The starting design is a 124-residue nanobody that, as modelled, has no well-defined seat on its target, an acyl carrier protein from the Burkholderia cepacia complex. All structures and effects on binding described here are computed, not measured, and may be mistaken.

Target: MNRKQIIFDVVRQVSSESTHTDTHVRIAPESLLYQDLGLDSLKMVEVFVELERKLGVTMDESLILDLTTFHDLLSAFGEN

Starting nanobody: QVQLVESGGGLVQPGGSLRLSCAASGFTISTGIMGWFRQDPGKEREFVAALSGKSSYRAYADSVKGRFTISRDNAKNTLYLQMNNPKPEDTAVYYCARDDGDTFNINSANYQYWGQGTQVTVSS

In silico complex, binder last:
Amino acid sequence: MNRKQIIFDVVRQVSSESTHTDTHVRIAPESLLYQDLGLDSLKMVEVFVELERKLGVTMDESLILDLTTFHDLLSAFGEN
Amino acid sequence: QVQLVESGGGLVQPGGSLRLSCAASGFTISTGIMGWFRQDPGKEREFVAALSGKSSYRAYADSVKGRFTISRDNAKNTLYLQMNNPKPEDTAVYYCARDDGDTFNINSANYQYWGQGTQVTVSS
Repeated sequence: MNRKQIIFDVVRQVSSESTHTDTHVRIAPESLLYQDLGLDSLKMVEVFVELERKLGVTMDESLILDLTTFHDLLSAFGEN
Repeated sequence: QVQLVESGGGLVQPGGSLRLSCAASGFTISTGIMGWFRQDPGKEREFVAALSGKSSYRAYADSVKGRFTISRDNAKNTLYLQMNNPKPEDTAVYYCARDDGDTFNINSANYQYWGQGTQVTVSS
């Protein structure tokens, strides 16, 4: 399975839960995780934990403080 | 000129320990991203561990978590990989690598500088 698609699907699922809408959230590399996708600190921890599980890595969760865009998240988890 | 020189490889018994060193020159190790990768012949390089310079964030492949520890000594400009309780599947050439960027990553394709590698062999 493509790492980028895994990351996209996890972010989409968590973002959709945060916005409480039936519409699909648009995700692009420039999308701001908090402002555009509704991923506050708690939601970002949920994203991080799920990605670590699916991708077989463990990362320092403090890294969340340095992630601003969807591109930053893709880079951190080794997008192919 | 950026250089990375690994040392400390060799033969180790299962359950023992080995410490790899990576002496860096041409940059300050407390900046950028430093990583350890490993490779068997004919296979792609596999991520082992990474350490960000500024914020000291760490990442490990789940296969080594709890057994290997990445660290650095800023005064010696040297990166370390402490390998505790090694297993035969840890046998590989280990590479030290550096990414000049500010964004933490574990993808070998994003690292610009590589050492020559040091062989670690875990006896069966």

Residues are numbered sequentially along each chain, not by an antibody scheme. Each mutant is made from, and compared with, the best nanobody so far, called the template.

## Mutant 1

With S55R in CDR2 and N107V in CDR3, the nanobody is predicted to bind more tightly, and this mutant becomes the template. A defined complex emerges: Arg55 forms a salt bridge with the target's helical Asp66, while Val107 rests against target Arg3 and Gly78. Either the complementary charge or the added nonpolar surface could be responsible.

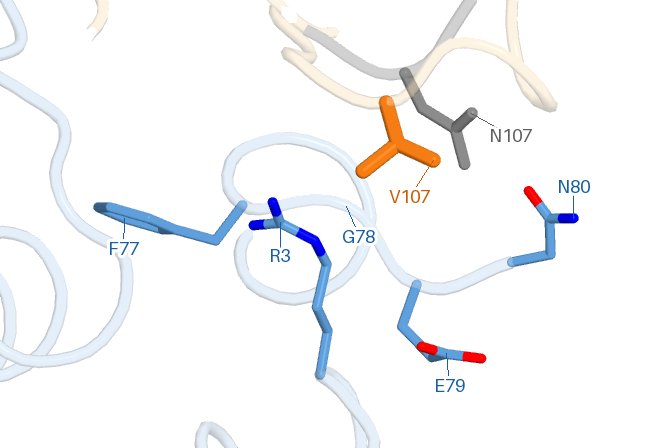
N107V near target Arg3 and Phe77 to Asn80, with the old side chain gray, the new one orange and target residues blue. The close-ups each come from a single predicted structure, whose polar contacts are dashed; the text follows the consensus of the predictions, so the two can differ.

## Mutant 2

The combination of A59V, F104Y and N105H ranks far lower and cannot be placed reliably. In the template, Ala59 of CDR2 and Phe104 of CDR3 both contact target Met59, Phe104 also meets target Leu63, and Asn105 grazes target Ser75 and Ala76. Extra bulk or a hydroxyl may disturb this hydrophobic patch, though the effects are not separable.

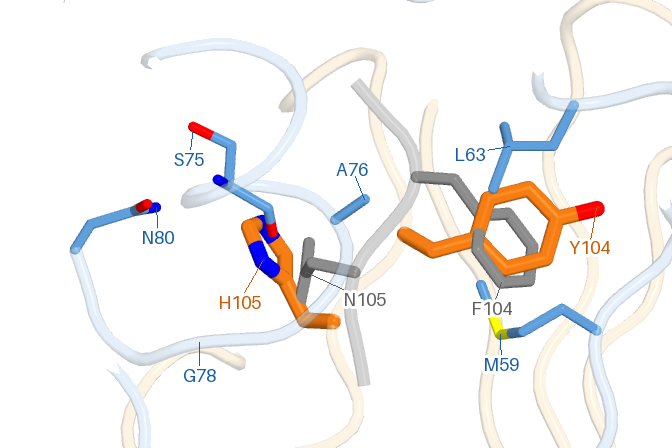
F104Y and N105H beside target Met59, Leu63, Ser75 and Ala76.

## Mutant 3

Together, R55L, A109S and N110P are predicted to be strongly deleterious, leaving no defined complex. Leucine cannot reproduce the salt bridge from Arg55 to target Asp66. The two CDR3 residues have little contact to lose, but proline could also distort their loop.

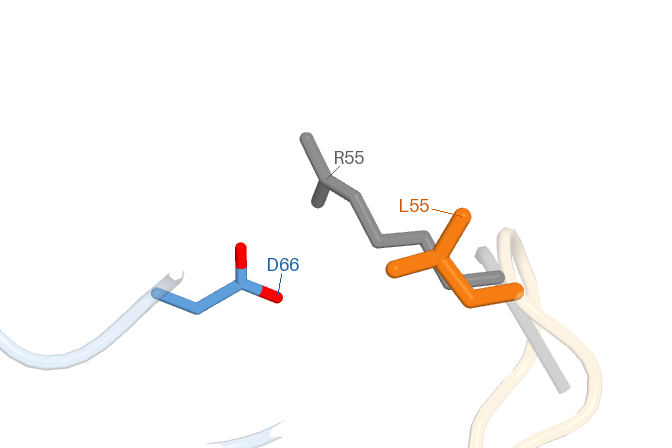
R55L near target Asp66, with the mutant laid onto the template's pose.

## Mutant 4

A mutant carrying R55S, N105D and N110S is predicted to bind much more weakly, and its placement is uncertain. Again the bridge to target Asp66 is forfeited, whereas both replaced asparagines only skim the surface around target Ser75. The shared loss suggests that Arg55 matters, although neither mutant isolates it.

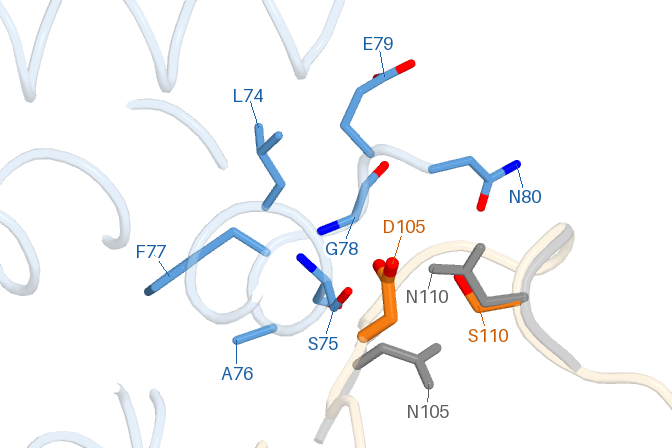
N105D and N110S laid onto the template's pose, alongside target Leu74 to Asn80.

## Mutant 5

The single CDR3 mutation I106E ranks far lower. Ile106 lies against target Val57, Met59 and Phe77, a hydrophobic surface where a strand meets a helix. Glutamate would have to shed water there without a compensating partner, which probably explains why no dependable complex remains.

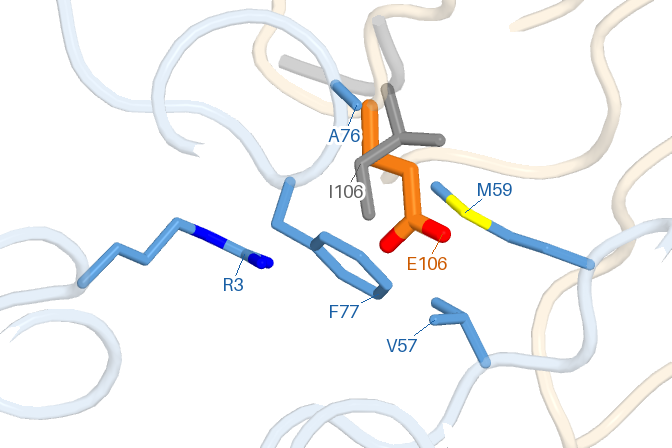
I106E laid onto the template's pose, among target Arg3, Val57, Met59, Ala76 and Phe77.

## Mutant 6

N105T is predicted to be beneficial and is carried forward. Where asparagine makes only glancing contact, threonine hydrogen-bonds to the backbone of target Ser75 and sits against target Ala76. Its short, branched side chain seems to seat CDR3 on this helix: Ile106 gains a main-chain hydrogen bond with target Ala76, and Val107 reaches target Phe77. Framework Asp62 also bonds to the backbone of target Thr58. These gains apparently outweigh the loss of Tyr57's hydrogen bond to target Asp66 and of Ile106's contact with target Met59.

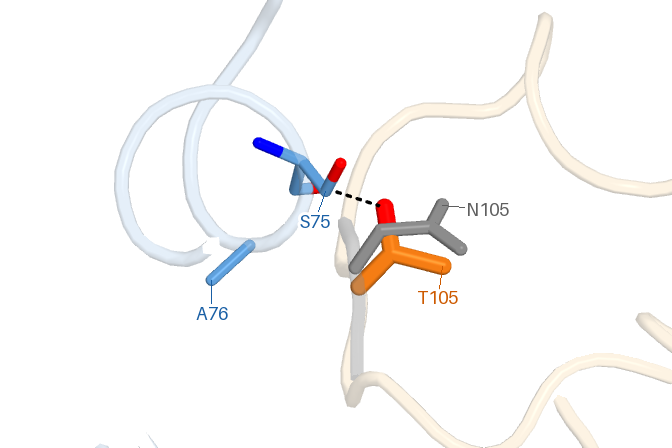
N105T beside target Ser75 and Ala76.

## Mutant 7

Pairing F104K with T105D gives a mutant that ranks far lower and lacks a settled orientation. Lysine puts a charge where phenylalanine covers target Leu63. Aspartate, unlike threonine, has no hydroxyl to donate a hydrogen bond to the backbone of target Ser75. Either mismatch might suffice.

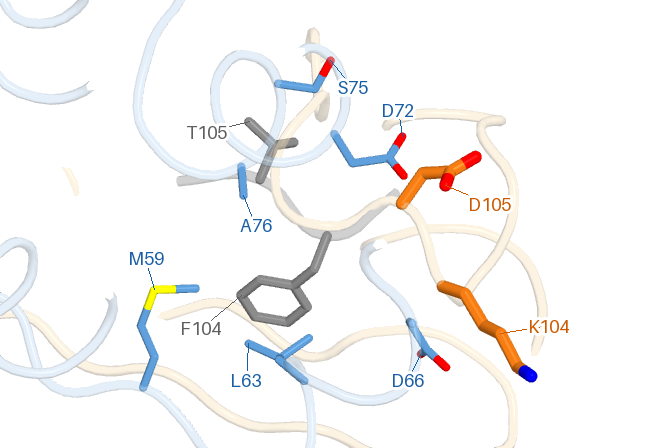
F104K and T105D laid onto the template's pose, near target Met59, Leu63, Ser75 and Ala76.

## Mutant 8

T31D, Y57S and T103G, one in each CDR, yield a nanobody predicted to bind more tightly, which becomes the template. Tyr57 spreads over target Asp60, Ser62 and Leu63, bonding to the Ser62 backbone. The smaller serine still touches Leu63 and hydrogen-bonds to Ser62, and the binder's Arg55 now reaches target Leu65. Gly103 gives up faint contacts with target Asp72 and Ala76, and position 31 stays out of the interface. A closer CDR2 fit is plausible, but the credit belongs to the set.

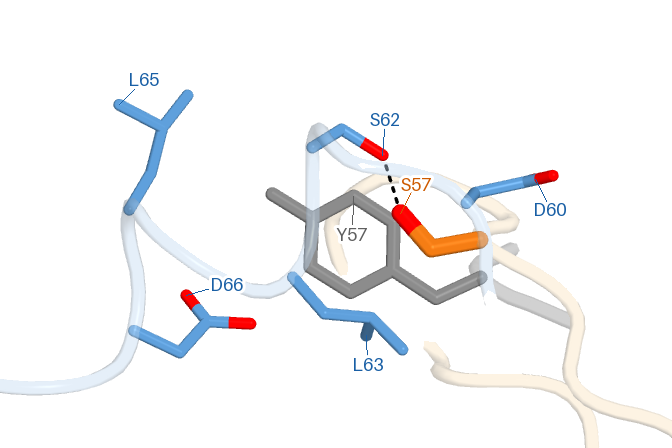
Y57S with target Asp60, Ser62, Leu63, Leu65 and Asp66.

## Mutant 9

On its own, I106F is predicted to be highly deleterious. Isoleucine contacts target Phe77 while its backbone bonds to target Ala76; with phenylalanine, no clear binding mode survives. Hydrophobicity alone thus appears insufficient, perhaps because the ring is too large to let the backbones meet.

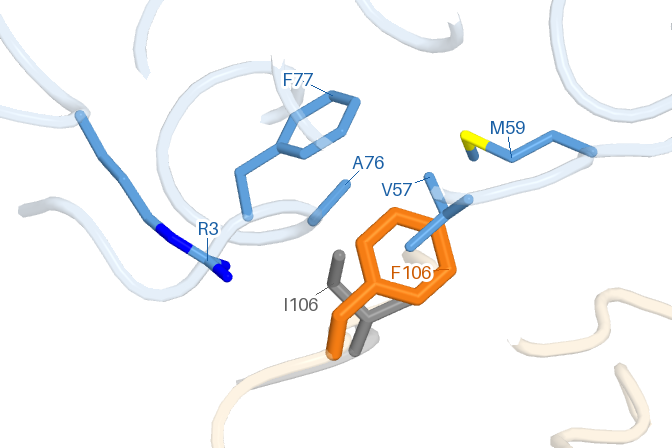
I106F among target Arg3, Val57, Met59, Ala76 and Phe77.

## Mutant 10

The mutant with S57G, F104Y and T105Y ranks far below the template and has no reliable placement. Glycine removes the hydroxyl that serine offers target Ser62, Tyr104 brings a polar group toward target Leu63, and Tyr105 replaces the threonine bonded to the backbone of target Ser75 and Ala76. All three could contribute.

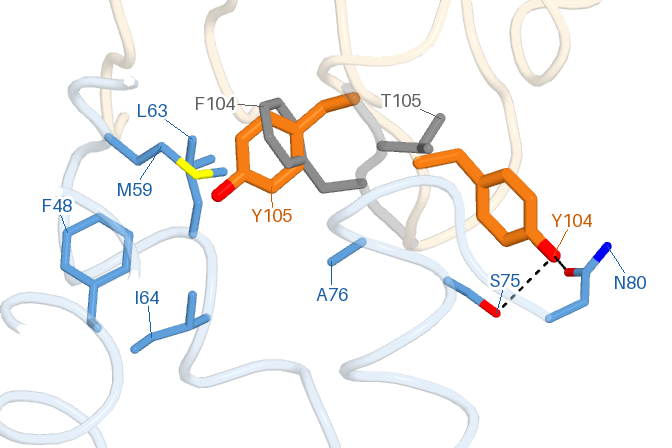
F104Y and T105Y with target residues including Met59, Leu63, Ser75 and Ala76.

## Mutant 11

With V107D, the nanobody is predicted to bind far more weakly. Valine leans on target Phe77 and Gly78 at the end of a helix, and aspartate leaves the complex ill-defined. The two are similar in size, so a charge on a nonpolar contact is the likely cause.

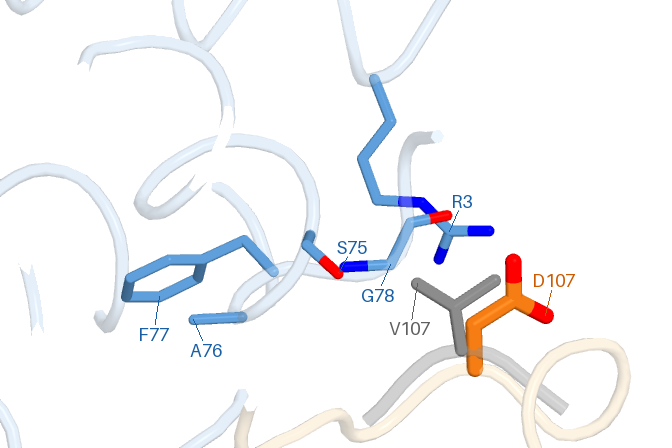
V107D near target Arg3 and Ser75 to Gly78.

## Mutant 12

Combining I33T, S56G and A109S ranks higher, and all three mutations join the template. The contacts do not explain why. Before and after, position 33 in CDR1 has no steady partner, position 56 in CDR2 brushes target Asp60, and position 109 in CDR3 just reaches target Asn80.

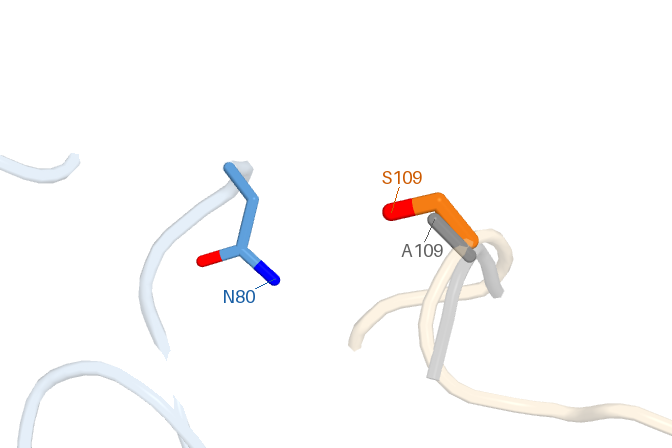
A109S beside target Asn80.

## Mutant 13

T105H is predicted to be strongly deleterious, although the complex stays defined. Threonine hydrogen-bonds to the backbone of both target Ser75 and Ala76, whereas histidine bonds to and rests on Ser75 alone. The binder's Asn110 gains a bond to the backbone of target Gly78, but Val107 loses target Phe77. The larger ring may lever the loop off its nonpolar seat, at a cost that new hydrogen bonds do not repay.

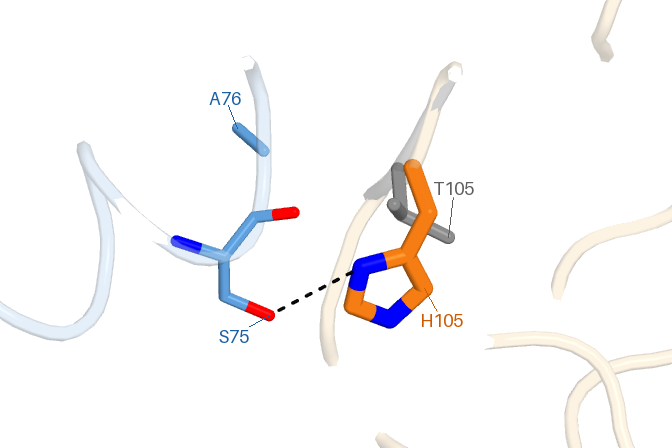
T105H beside target Ser75 and Ala76.

## Mutant 14

Q112G, late in CDR3, is predicted to be neutral, and the template is unchanged. Neither glutamine nor glycine makes lasting contact with the target, consistent with a dispensable side chain.

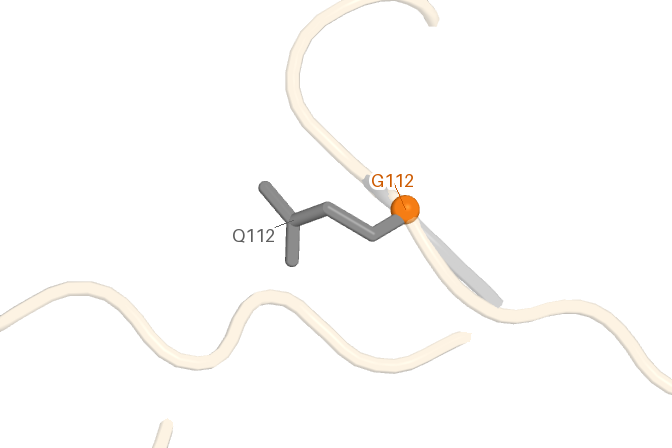
Q112G, with no target residue close enough to be drawn.

## Mutant 15

When D99A and D100S accompany Q112G, the mutant is predicted to bind more tightly and becomes the template. None of these CDR3 positions steadily touches the target, before or after. Since Q112G alone is neutral, the aspartate replacements probably matter. Removing two negative charges could ease repulsion from this acidic target, or alter the loop's preferred shape.

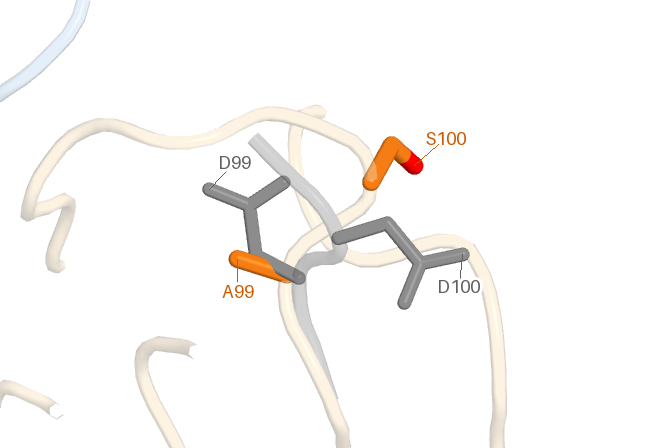
D99A and D100S, with no target residue close enough to be drawn.

## Mutant 16

R55L, S57E and N110F together rank far lower, with no definite complex. Three polar interactions with the target are at stake: Arg55 to its Asp66, Ser57 to its Ser62, and Asn110 to its Ser75 backbone. Glutamate also adds negative charge near the target's aspartates, which may compound the losses.

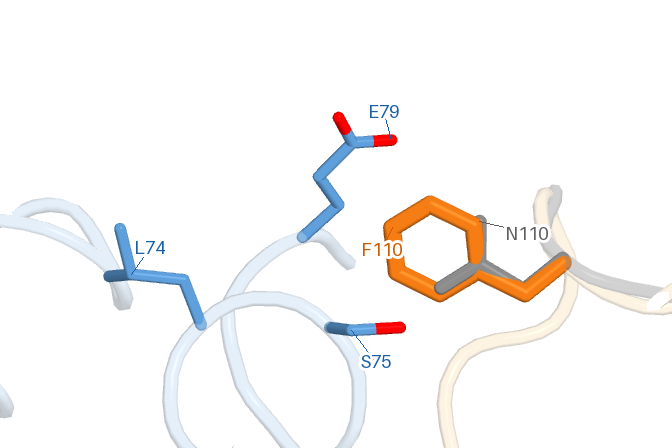
N110F laid onto the template's pose, near target Leu74, Ser75 and Glu79.

## Mutant 17

The pair G53P and D102G ranks about level with the template and is not kept. These positions, in CDR2 and CDR3 respectively, have no persistent target contact in either form, which may be why such marked changes in backbone flexibility are tolerated.

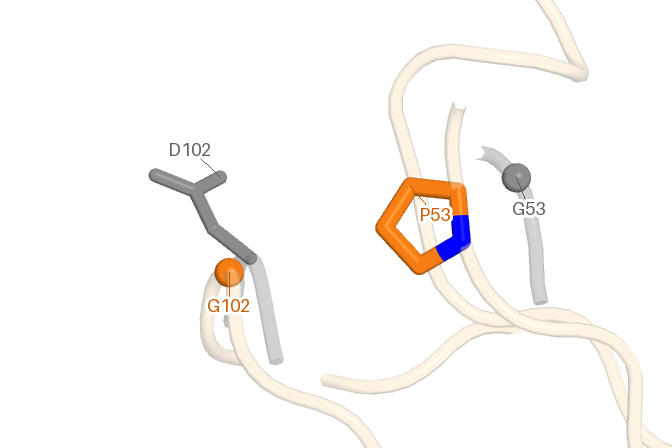
G53P and D102G, with no target residue close enough to be drawn.

## Mutant 18

With S52D, S57T and I106L, the nanobody is predicted to bind much more weakly. Thr57 keeps serine's contacts and adds target Asp60, while Leu106 retains target Val57, Phe77 and the main-chain bond to Ala76. The conspicuous change is at CDR2 position 52, where a serine grazing target Leu63 becomes a carboxylate close to target Asp66. Repulsion is a reasonable inference, though the conservative mutations may carry costs too.

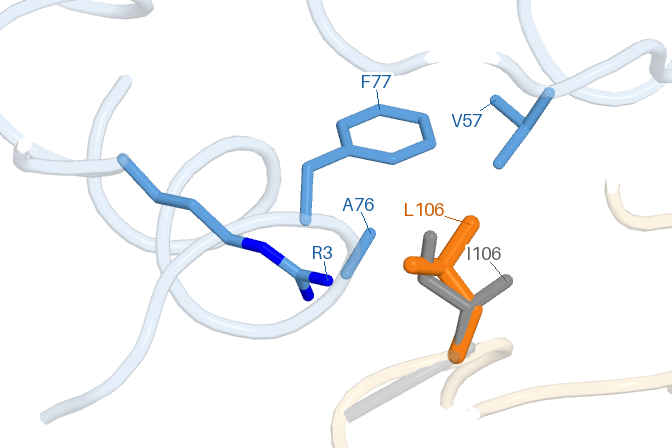
I106L among target Arg3, Val57, Ala76 and Phe77.

## Mutant 19

Jointly, S57L and T105Y are predicted to be severely deleterious. Leucine lies across target Asp60, Ser62 and Leu63 without serine's hydrogen bond, and tyrosine touches target Ser75 without threonine's bonds to the backbone. Arg55 and Asn110 gain hydrogen bonds to target Ser62 and Asn80, respectively, but Arg55 slips off target Leu65 and Val107 off target Phe77. Added bulk seems a poor substitute for two well-placed hydroxyls.

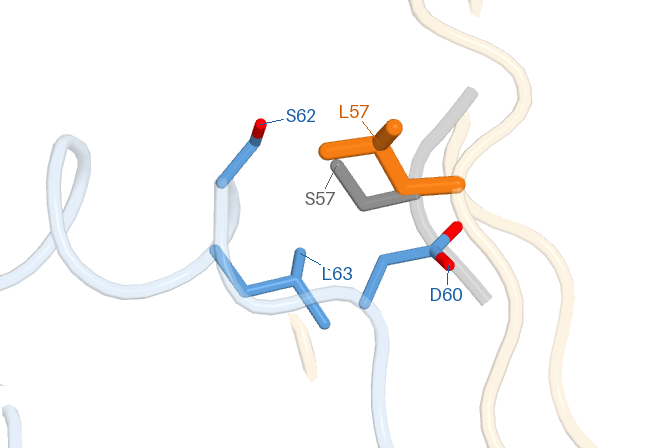
S57L beside target Asp60, Ser62 and Leu63.

## The resulting interface

The best design overall is mutant 15, which ranks far higher than the start and has a confidently predicted interface. It accumulates the mutations of mutants 1, 6, 8, 12 and 15.

Final nanobody: QVQLVESGGGLVQPGGSLRLSCAASGFTISDGTMGWFRQDPGKEREFVAALSGKRGSRAYADSVKGRFTISRDNAKNTLYLQMNNPKPEDTAVYYCARASGDGFTIVSSNYGYWGQGTQVTVSS

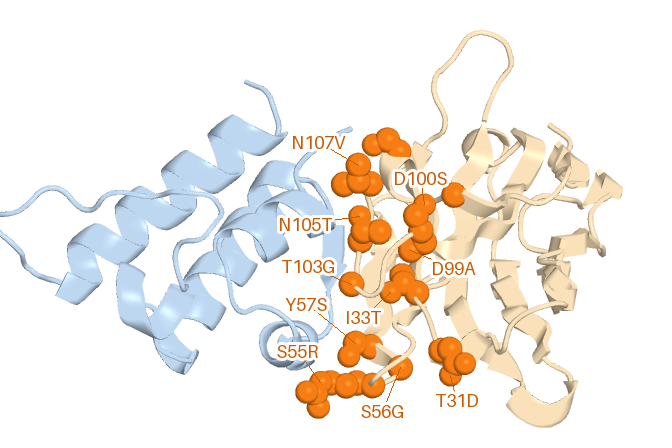
The final complex, with the target pale blue, the binder pale orange and side chains that differ from the start as orange spheres.

The predictions favor a binder that engages three neighboring parts of this target. Along the target's strand and its flanks, binder Arg58, Tyr60 and Asp62 pair backbone to backbone with target Asp60, Thr58 and Gly56, supported by contacts from binder Phe47, Ala59 and Lys65. At the following helix, they favor a long, positive side chain at binder position 55 for target Asp66, and a small hydroxyl at 57 for target Ser62. Around the target's last helix and Leu63, they favor nonpolar residues of suitable shape, the binder's Phe104, Ile106 and Val107, with its compact Thr105 and its Asn110 hydrogen-bonding to the target backbone.

Single mutations argue against negative charge at binder positions 106 and 107 and against bulky rings at 105 and 106. Combined mutations argue, less directly, against losing Arg55, making position 104 more polar, or placing an acid near target Asp66. Outside the contacts, the predictions appear to favor a CDR3 without the aspartates at 99 and 100.